# Fitting a nanobody to a TIGR01244 family protein

How do you grip a surface that is partly oily and partly charged? This site on a TIGR01244 family protein from Alphaproteobacteria is built from helices and loops, with valine, leucine and methionine lying close to an aspartate, an arginine and several amides. A binder has to cover the hydrocarbon without stranding polar groups away from water.

The target sequence is: MADIRQVSERFWVAPQIQLQDFPQLATQGFQHIINNRPDGESPDQPTSAASAAAAQAAGMTYLHAPFVGHPTADAVRAVLNASGKTLAYCRSGTRSVTAWAMSEASQGEEAQFIVEAASDAGYNLASMSNLLKQLGAK

The starting nanobody is: QVQLVQSGGGLVQAGGSLRLSCAASVRMSSIIAIGWYRQAPGKQRELVADIFKGGLTYYADSGKGRFTISRDNAKNTVYLQMNRLKPEDTAVYYCHALVKLRTKFDAWGQGTQVTVSS

Predicted starting complex, target first:
Amino acid sequence: MADIRQVSERFWVAPQIQLQDFPQLATQGFQHIINNRPDGESPDQPTSAASAAAAQAAGMTYLHAPFVGHPTADAVRAVLNASGKTLAYCRSGTRSVTAWAMSEASQGEEAQFIVEAASDAGYNLASMSNLLKQLGAK
Amino acid sequence: QVQLVQSGGGLVQAGGSLRLSCAASVRMSSIIAIGWYRQAPGKQRELVADIFKGGLTYYADSGKGRFTISRDNAKNTVYLQMNRLKPEDTAVYYCHALVKLRTKFDAWGQGTQVTVSS
């Protein structure tokens, strides 16, 4: 099982999730899976199609919102639309936490709280503080 | 409800340029991001470029170096400047806004045809 890290009451991030791990995520109460990793980044990476099938078979929703670099609008929308217990993943979790941070910023959360929550989960977003404020963070 | 009105498409020869416009019915400050997508017949809709509130931009590889997204807050309008157009850029182009609203986070423009002849 990949090392899942909580960033808010209902949102977790993780490195790559393997196909066999989706049933355990469902038993932990996850309702929504977001995959922020483009297909083909490594030769042993599960495809988005296989991951979708595994997540859905376990009773969770699945959305592929891939990006490299900073999140796209689609990736931020995926976080905004997730209303239940959610896990987002990519290769290391960094892209997923970044999309979460931009979603929180767009809703007016304090930039310091966003950066501290990411840091508590093991992700350093301190360099993003100005971008988060430009997106709407306090 | 947010409305996006597109203009600026058409027919152009390969190597030419077009500028697409997407005018929003609300102030740009109410919009988290605006993106341009395209869809050729029989293909999936794909992201071309987007721009966030605050100016952060993304470009898909298919148009990187040739396409520039920009915004004019006074006119509530986002532009996609497309240079050095190729026949494979032929598609219907859609703008999409991610909007900070209570119950709906997105709006789509009506689409505009871009045709690049060889």
């Amino acid at each position: 099982m990949a090392d899942i890290r909580q960033v808010s009451e209902r949102f977790w991030v993780a490195p790559q999730i393997q196909l066999q791990d989706f049933p355990q995520l469902a038993t932990q109460g996850f309702q929504h899976i977001i995959n922020n990793r483009p297909d083909g980044e490594s030769p042993d990476q599960p495809t988005s199609a296989a991951s979708a099938a595994a997540a859905q078979a376990a009773g969770m929703t699945y959305l592929h919102a891939p990006f490299v670099g900073h999140p796209t609008a689609d990736a931020v929308r995926a976080v905004l639309n997730a209303s239940g217990k959610t896990l987002a993943y990519c290769r290391s979790g960094t892209r997923s936490v970044t999309a979460w941070a931009m979603s929180e910023a767009s809703q007016g959360e304090e930039a310091q709280f966003i950066v501290e929550a990411a840091s508590d989960a093991g992700y350093n977003l301190a360099s993003m503080s100005n971008l988060l404020k430009q997106l709407g963070a306090k | 409800q947010v409305q996006l009105v597109q203009s600026g498409g058409g027919l152009v020869q390969a190597g030419g340029s077009l500028r697409l416009s997407c005018a929003a019915s609300v102030r740009m400050s109410s919009i988290i991001a605006i993106g341009w997508y395209r869809q050729a017949p029989g293909k999936q809709r794909e992201l071309v470029a987007d721009i966030f509130k605050g100016g952060l931009t993304y470009y898909a590889d298919s148009g990187k170096g040739r396409f520039t997204i920009s915004r004019d807050n006074a006119k509530n309008t986002v532009y996609l400047q497309m240079n050095r157009l190729k026949p494979e850029d032929t598609a219907v182009y859609y703008c999409h806004a991610l909007v900070k609203l209570r119950t709906k986070f997105d709006a789509w423009g009506q689409g505009t045809q871009v045709t690049v002849s060889s």

Every structure here, like every gain or loss in binding, is a computational estimate and not a measurement. Residues are numbered sequentially along each chain, with no antibody numbering scheme.

The starting nanobody uses all three binding loops, CDR1 to CDR3, and some framework. Its F52 rests against target T72, A73, V76, M102 and L135, while its framework Y37 hydrogen-bonds to target D74. Each mutant is built on the current lead, the best design so far, and compared with it.

1. A33W+D50T+D106M is predicted to perform worse against the target than the starting design. Originally, A33 in CDR1 touches target A73, D50 in CDR2 hydrogen-bonds to that residue's backbone, and D106 in CDR3 lies against target R77. Now W33 reaches target R77, L80 and N81, T50 bonds to R77, and M106 meets N81. The nanobody shifts, and its Y37 loses target D74. The bulky tryptophan may force this move, but it is not tested alone. The start remains the lead.

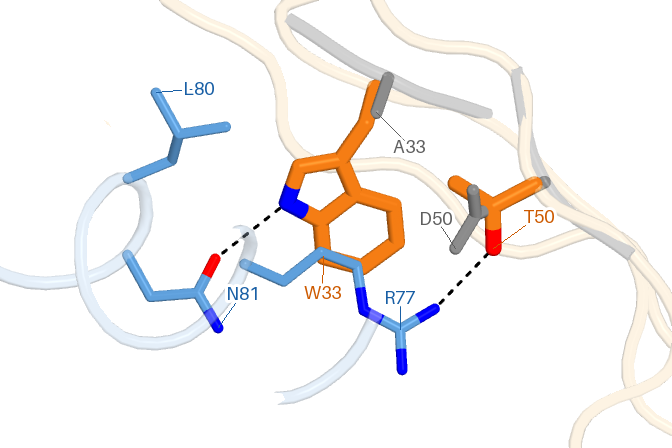
A33W and D50T near target R77, L80 and N81, with the old binder overlaid on the new pose, old side chains in gray, new ones in orange and target residues in blue. In every panel, a dashed line is a polar contact in that particular model; the text counts only contacts that most of the models share.

2. Predicted affinity for L56I+Y58L is severely compromised. In the lead's CDR2, L56 touches target H70 and L131, and Y58 covers target T72. The mutant has no reliable bound model, so its new contacts are unknown. Both replacements are hydrophobic, which suggests that oiliness alone is not enough here.

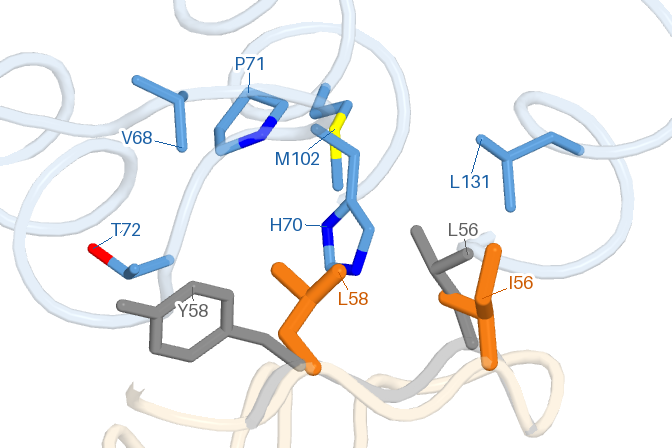
Y58L and L56I overlaid on the earlier pose, near target H70, P71, T72 and L131.

3. With F52I+L56Q+L98I, computed affinity falls sharply. The mutations remove the central aromatic ring, make position 56 polar, and reshape the CDR3 leucine that lies along target V76, R77 and L80. No convincing complex emerges, perhaps because three hydrophobic contacts are disturbed at once.

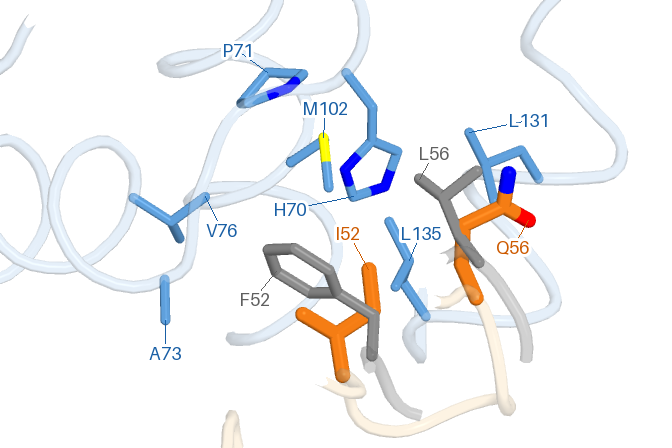
F52I and L56Q beside target H70, V76, M102, L131 and L135.

4. I32P+Y58F+L98F is expected to bind far worse than the current lead. I32 in CDR1 originally touches target S106, and proline restricts the loop's backbone. Position 58 loses its hydroxyl, and position 98 gains a rigid ring where leucine met the target helix. Any of these could explain why the mutant cannot be placed with confidence.

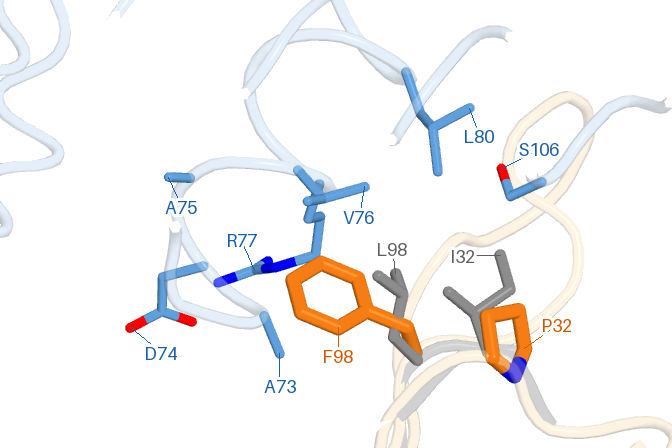
L98F and I32P superimposed on the earlier pose, with target V76, R77, L80 and S106.

5. Modelled affinity for D50G+D106E is improved. Where D106 only leaned on target R77, E106 forms a salt bridge, plausibly because its extra methylene brings the charges within reach. G50 gives up the aspartate's hydrogen bond to target A73 and makes no lasting contact. Binder Y58 now touches A73, while binder T57 loses its backbone bond to target H70. Removing a carboxylate that is costly to bury may also help, though the two effects cannot be separated. Both mutations carry forward.

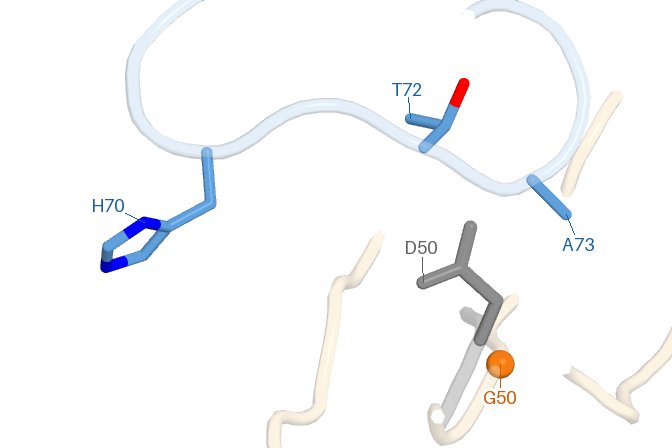
D50G beside target H70, T72 and A73.

6. With I32L+Y58L, predicted affinity drops steeply, and no dependable binding mode appears. Y58 in the current lead spans target T72 and A73, a fit that leucine may not reproduce. Y58L has now featured in two large losses, each time with another mutation.

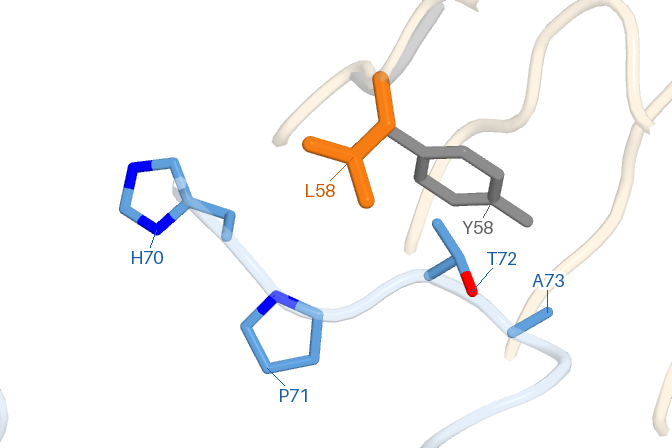
Y58L overlaid on the earlier pose, with target H70, P71, T72 and A73.

7. F52M+K100E performs far worse than the current lead in the prediction. Flexible methionine replaces the ring nestled among target P71, T72, A73, V76, M102 and L135. In CDR3, the charge next to target Q107 is reversed. Without a trustworthy structure, either change could be responsible.

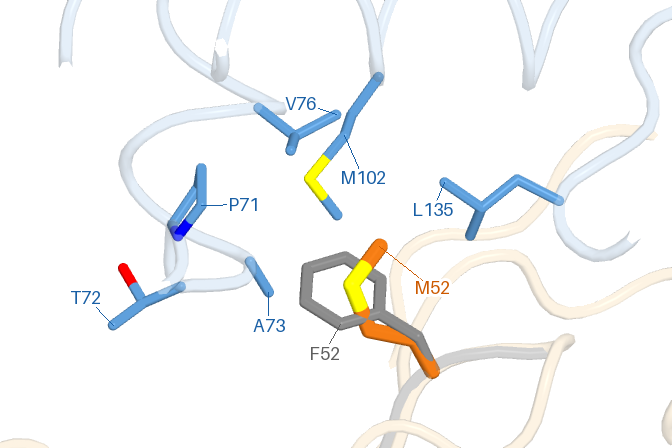
F52M placed on the earlier pose, among target P71, V76, M102 and L135.

8. Computed affinity for F52M+L56I is badly compromised, and the binding geometry is uncertain. Binder K100 is intact this time, and both mutations preserve hydrophobicity. Shape probably matters, either where F52 meets target V76 and M102 or where L56 meets target H70 and L131.

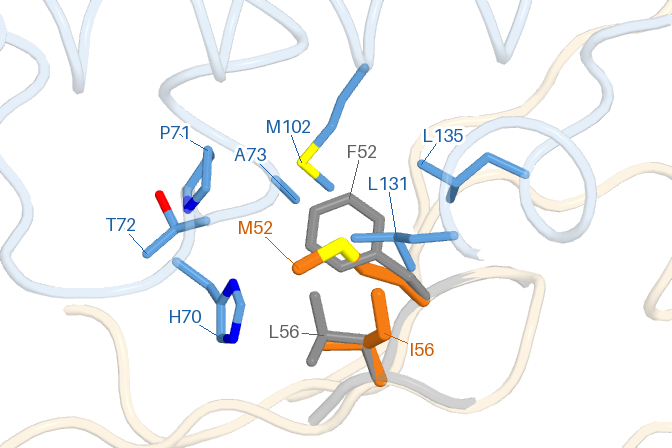
F52M and L56I overlaid on the earlier pose, near target H70, M102, L131 and L135.

9. With F52T+L56R+K100L, expected affinity plunges, leaving no credible complex. Threonine is probably too small to cover the target patch under F52. Arginine also brings a charge to the position facing target H70 and L131, and leucine removes one beside target Q107.

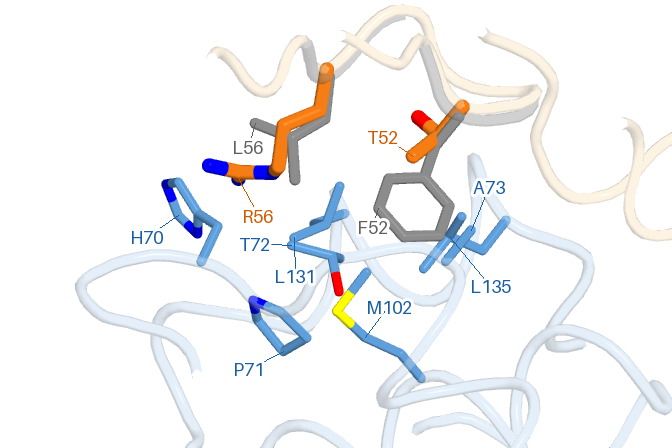
F52T and L56R superimposed on the earlier pose, with target H70, M102, L131 and L135.

10. K100Y+E106N is predicted to bind much more weakly than the current lead. Neutral asparagine cannot keep the salt bridge to target R77, and tyrosine puts a ring where lysine met target Q107. The lost charge pair is a plausible cause, but the model is too uncertain to show it.

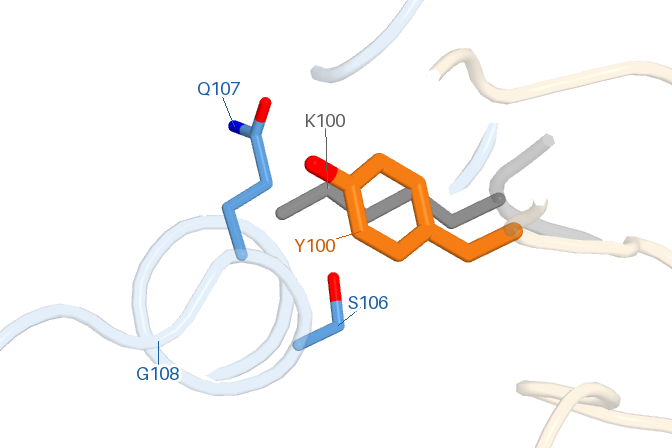
K100Y placed on the earlier pose, beside target S106, Q107 and G108.

11. Predicted affinity for F52W+K53I+Y58N is improved. W52 covers the same target patch as phenylalanine, extends to H70, and hydrogen-bonds to the backbone of P71, which its indole NH makes possible. I53 settles against target Q134, which lysine only grazed. N58 keeps target T72 but lets go of A73. Elsewhere, binder I32 moves from target S106 to L135, and binder K100 gains L135 and a bond to the Q134 backbone. Binder L56 loses target L131, and binder H96 loses a hydrogen bond to target R77. Tryptophan is an appealing explanation, but the gain belongs to the trio, and all three carry forward.

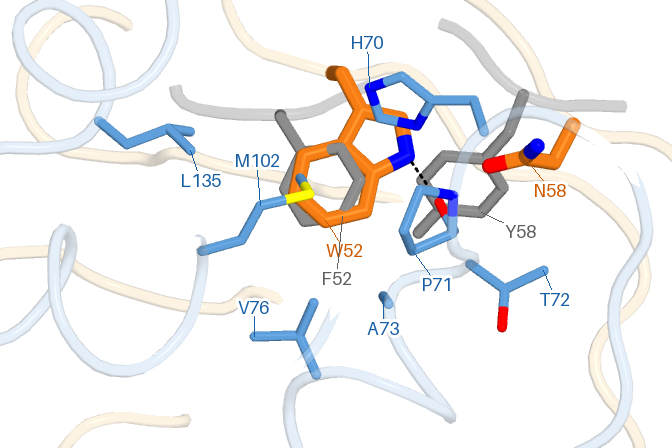
F52W and Y58N with target H70, P71, T72, V76, M102 and L135.

12. With I32R+L98V, modelled affinity falls a long way, and the nanobody finds no clear placement. In the lead, I32 touches target L135, and L98 touches target A73 and V76. These nonpolar partners may be poorly served by a charged arginine and a shorter valine.

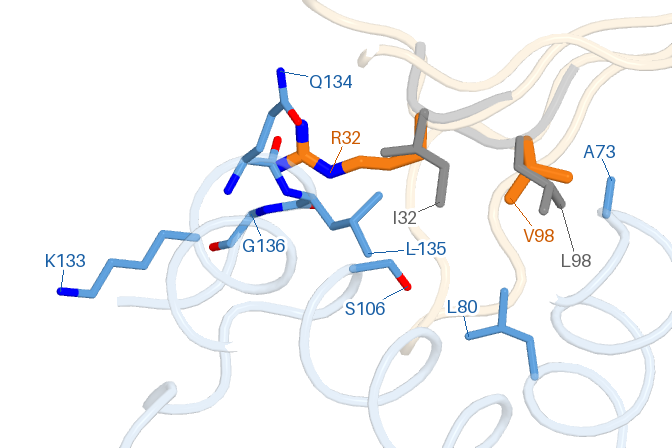
L98V and I32R overlaid on the earlier pose, near target A73, L80, Q134 and L135.

13. I32T+A33V+K100Y is computed to perform far worse than the current lead. T32 only brushes target L135, and V33, like the alanine before it, hardly reaches target A73. Y100 loses lysine's hold on target Q134 and L135. The nanobody shifts, gaining contacts with target L131 and P71 but separating its Y37 from target D74 and its W52 from target H70. A looser grip around L135 may let it slide.

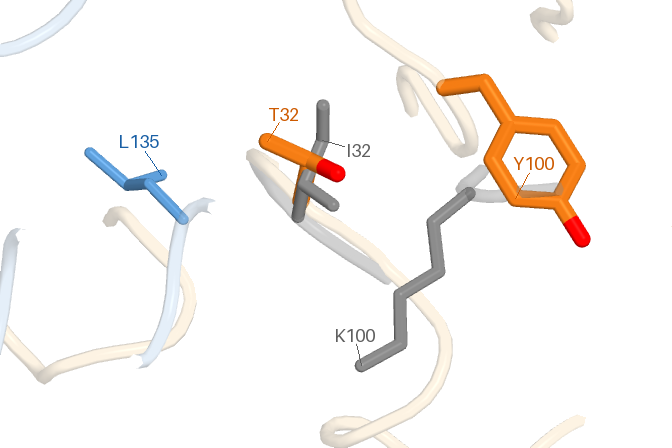
K100Y and I32T near target L135, with the old binder overlaid on the new pose.

14. Expected affinity for L98I+L101G+F105L is heavily compromised, with no reliable bound arrangement. In the lead's CDR3, L98 meets target A73 and V76, and F105 covers target L80 and N81. L101 touches target Q107 and G136 and pairs its backbone with that of target S106. Trimming side chains and adding a flexible glycine may undermine the whole loop.

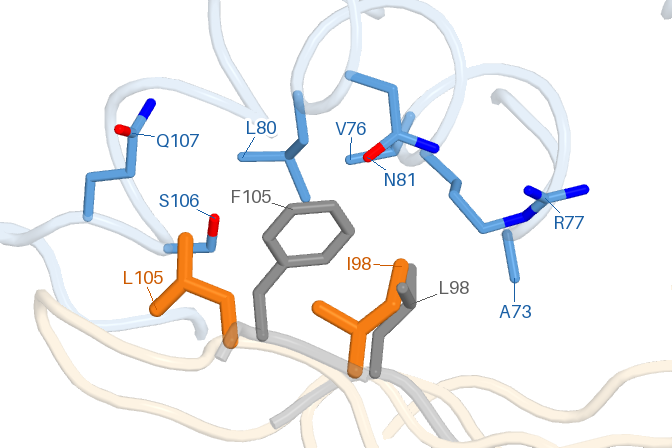
L98I and F105L beside target A73, V76, R77, L80 and N81.

15. With I32V+W52S+N58S, predicted affinity drops sharply. All three side chains shrink, at positions facing target L135, the V76 and M102 patch, and T72. No well-defined complex results, and losing tryptophan's broad surface is a likely contributor.

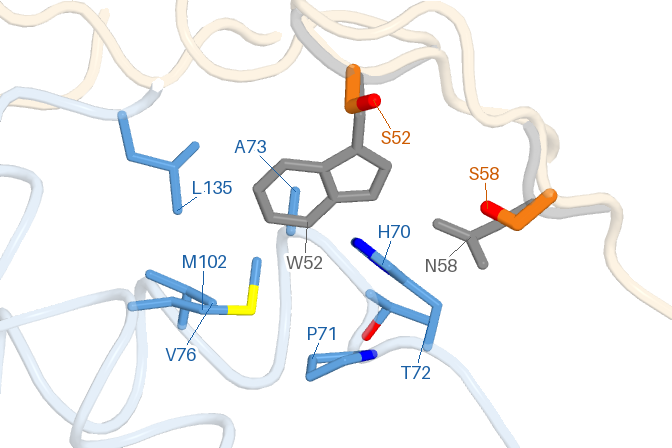
W52S and N58S superimposed on the earlier pose, with target P71, T72, V76, M102 and L135.

The best design is mutant 11, which carries D50G+F52W+K53I+Y58N+D106E. It is predicted to bind far better than the start, with a confidently modelled interface.

Its sequence is: QVQLVQSGGGLVQAGGSLRLSCAASVRMSSIIAIGWYRQAPGKQRELVAGIWIGGLTNYADSGKGRFTISRDNAKNTVYLQMNRLKPEDTAVYYCHALVKLRTKFEAWGQGTQVTVSS

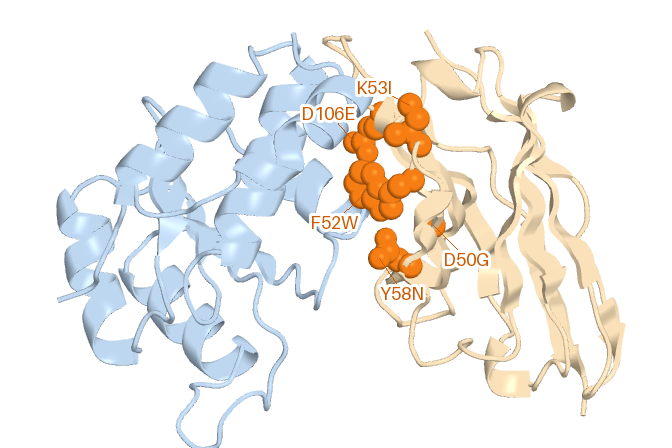
The whole final complex, with the target in pale blue, the binder in pale orange and side chains that differ from the start as orange spheres.

So what does this target want? Since the mutations always come in groups, the answer is an inference. The predictions favor a large aromatic at binder position 52, especially tryptophan, which covers the hydrophobic patch and bonds to the target backbone. They also favor glutamate at 106 to pair with target R77, alongside glycine at 50, isoleucine at 53 and asparagine at 58.

Around these, the favored binder keeps hydrophobic I32, L56, L98, L101 and F105, with Y37 bonded to target D74 and K100 to the backbone of target Q134. The predictions argue against a nonaromatic residue at 52, a neutral one at 106, extra bulk at 33 or replacing K100. Even mild hydrophobic swaps at 32, 56 and 98 appear only in mutants predicted to be much weaker, so shape seems to count as much as oiliness.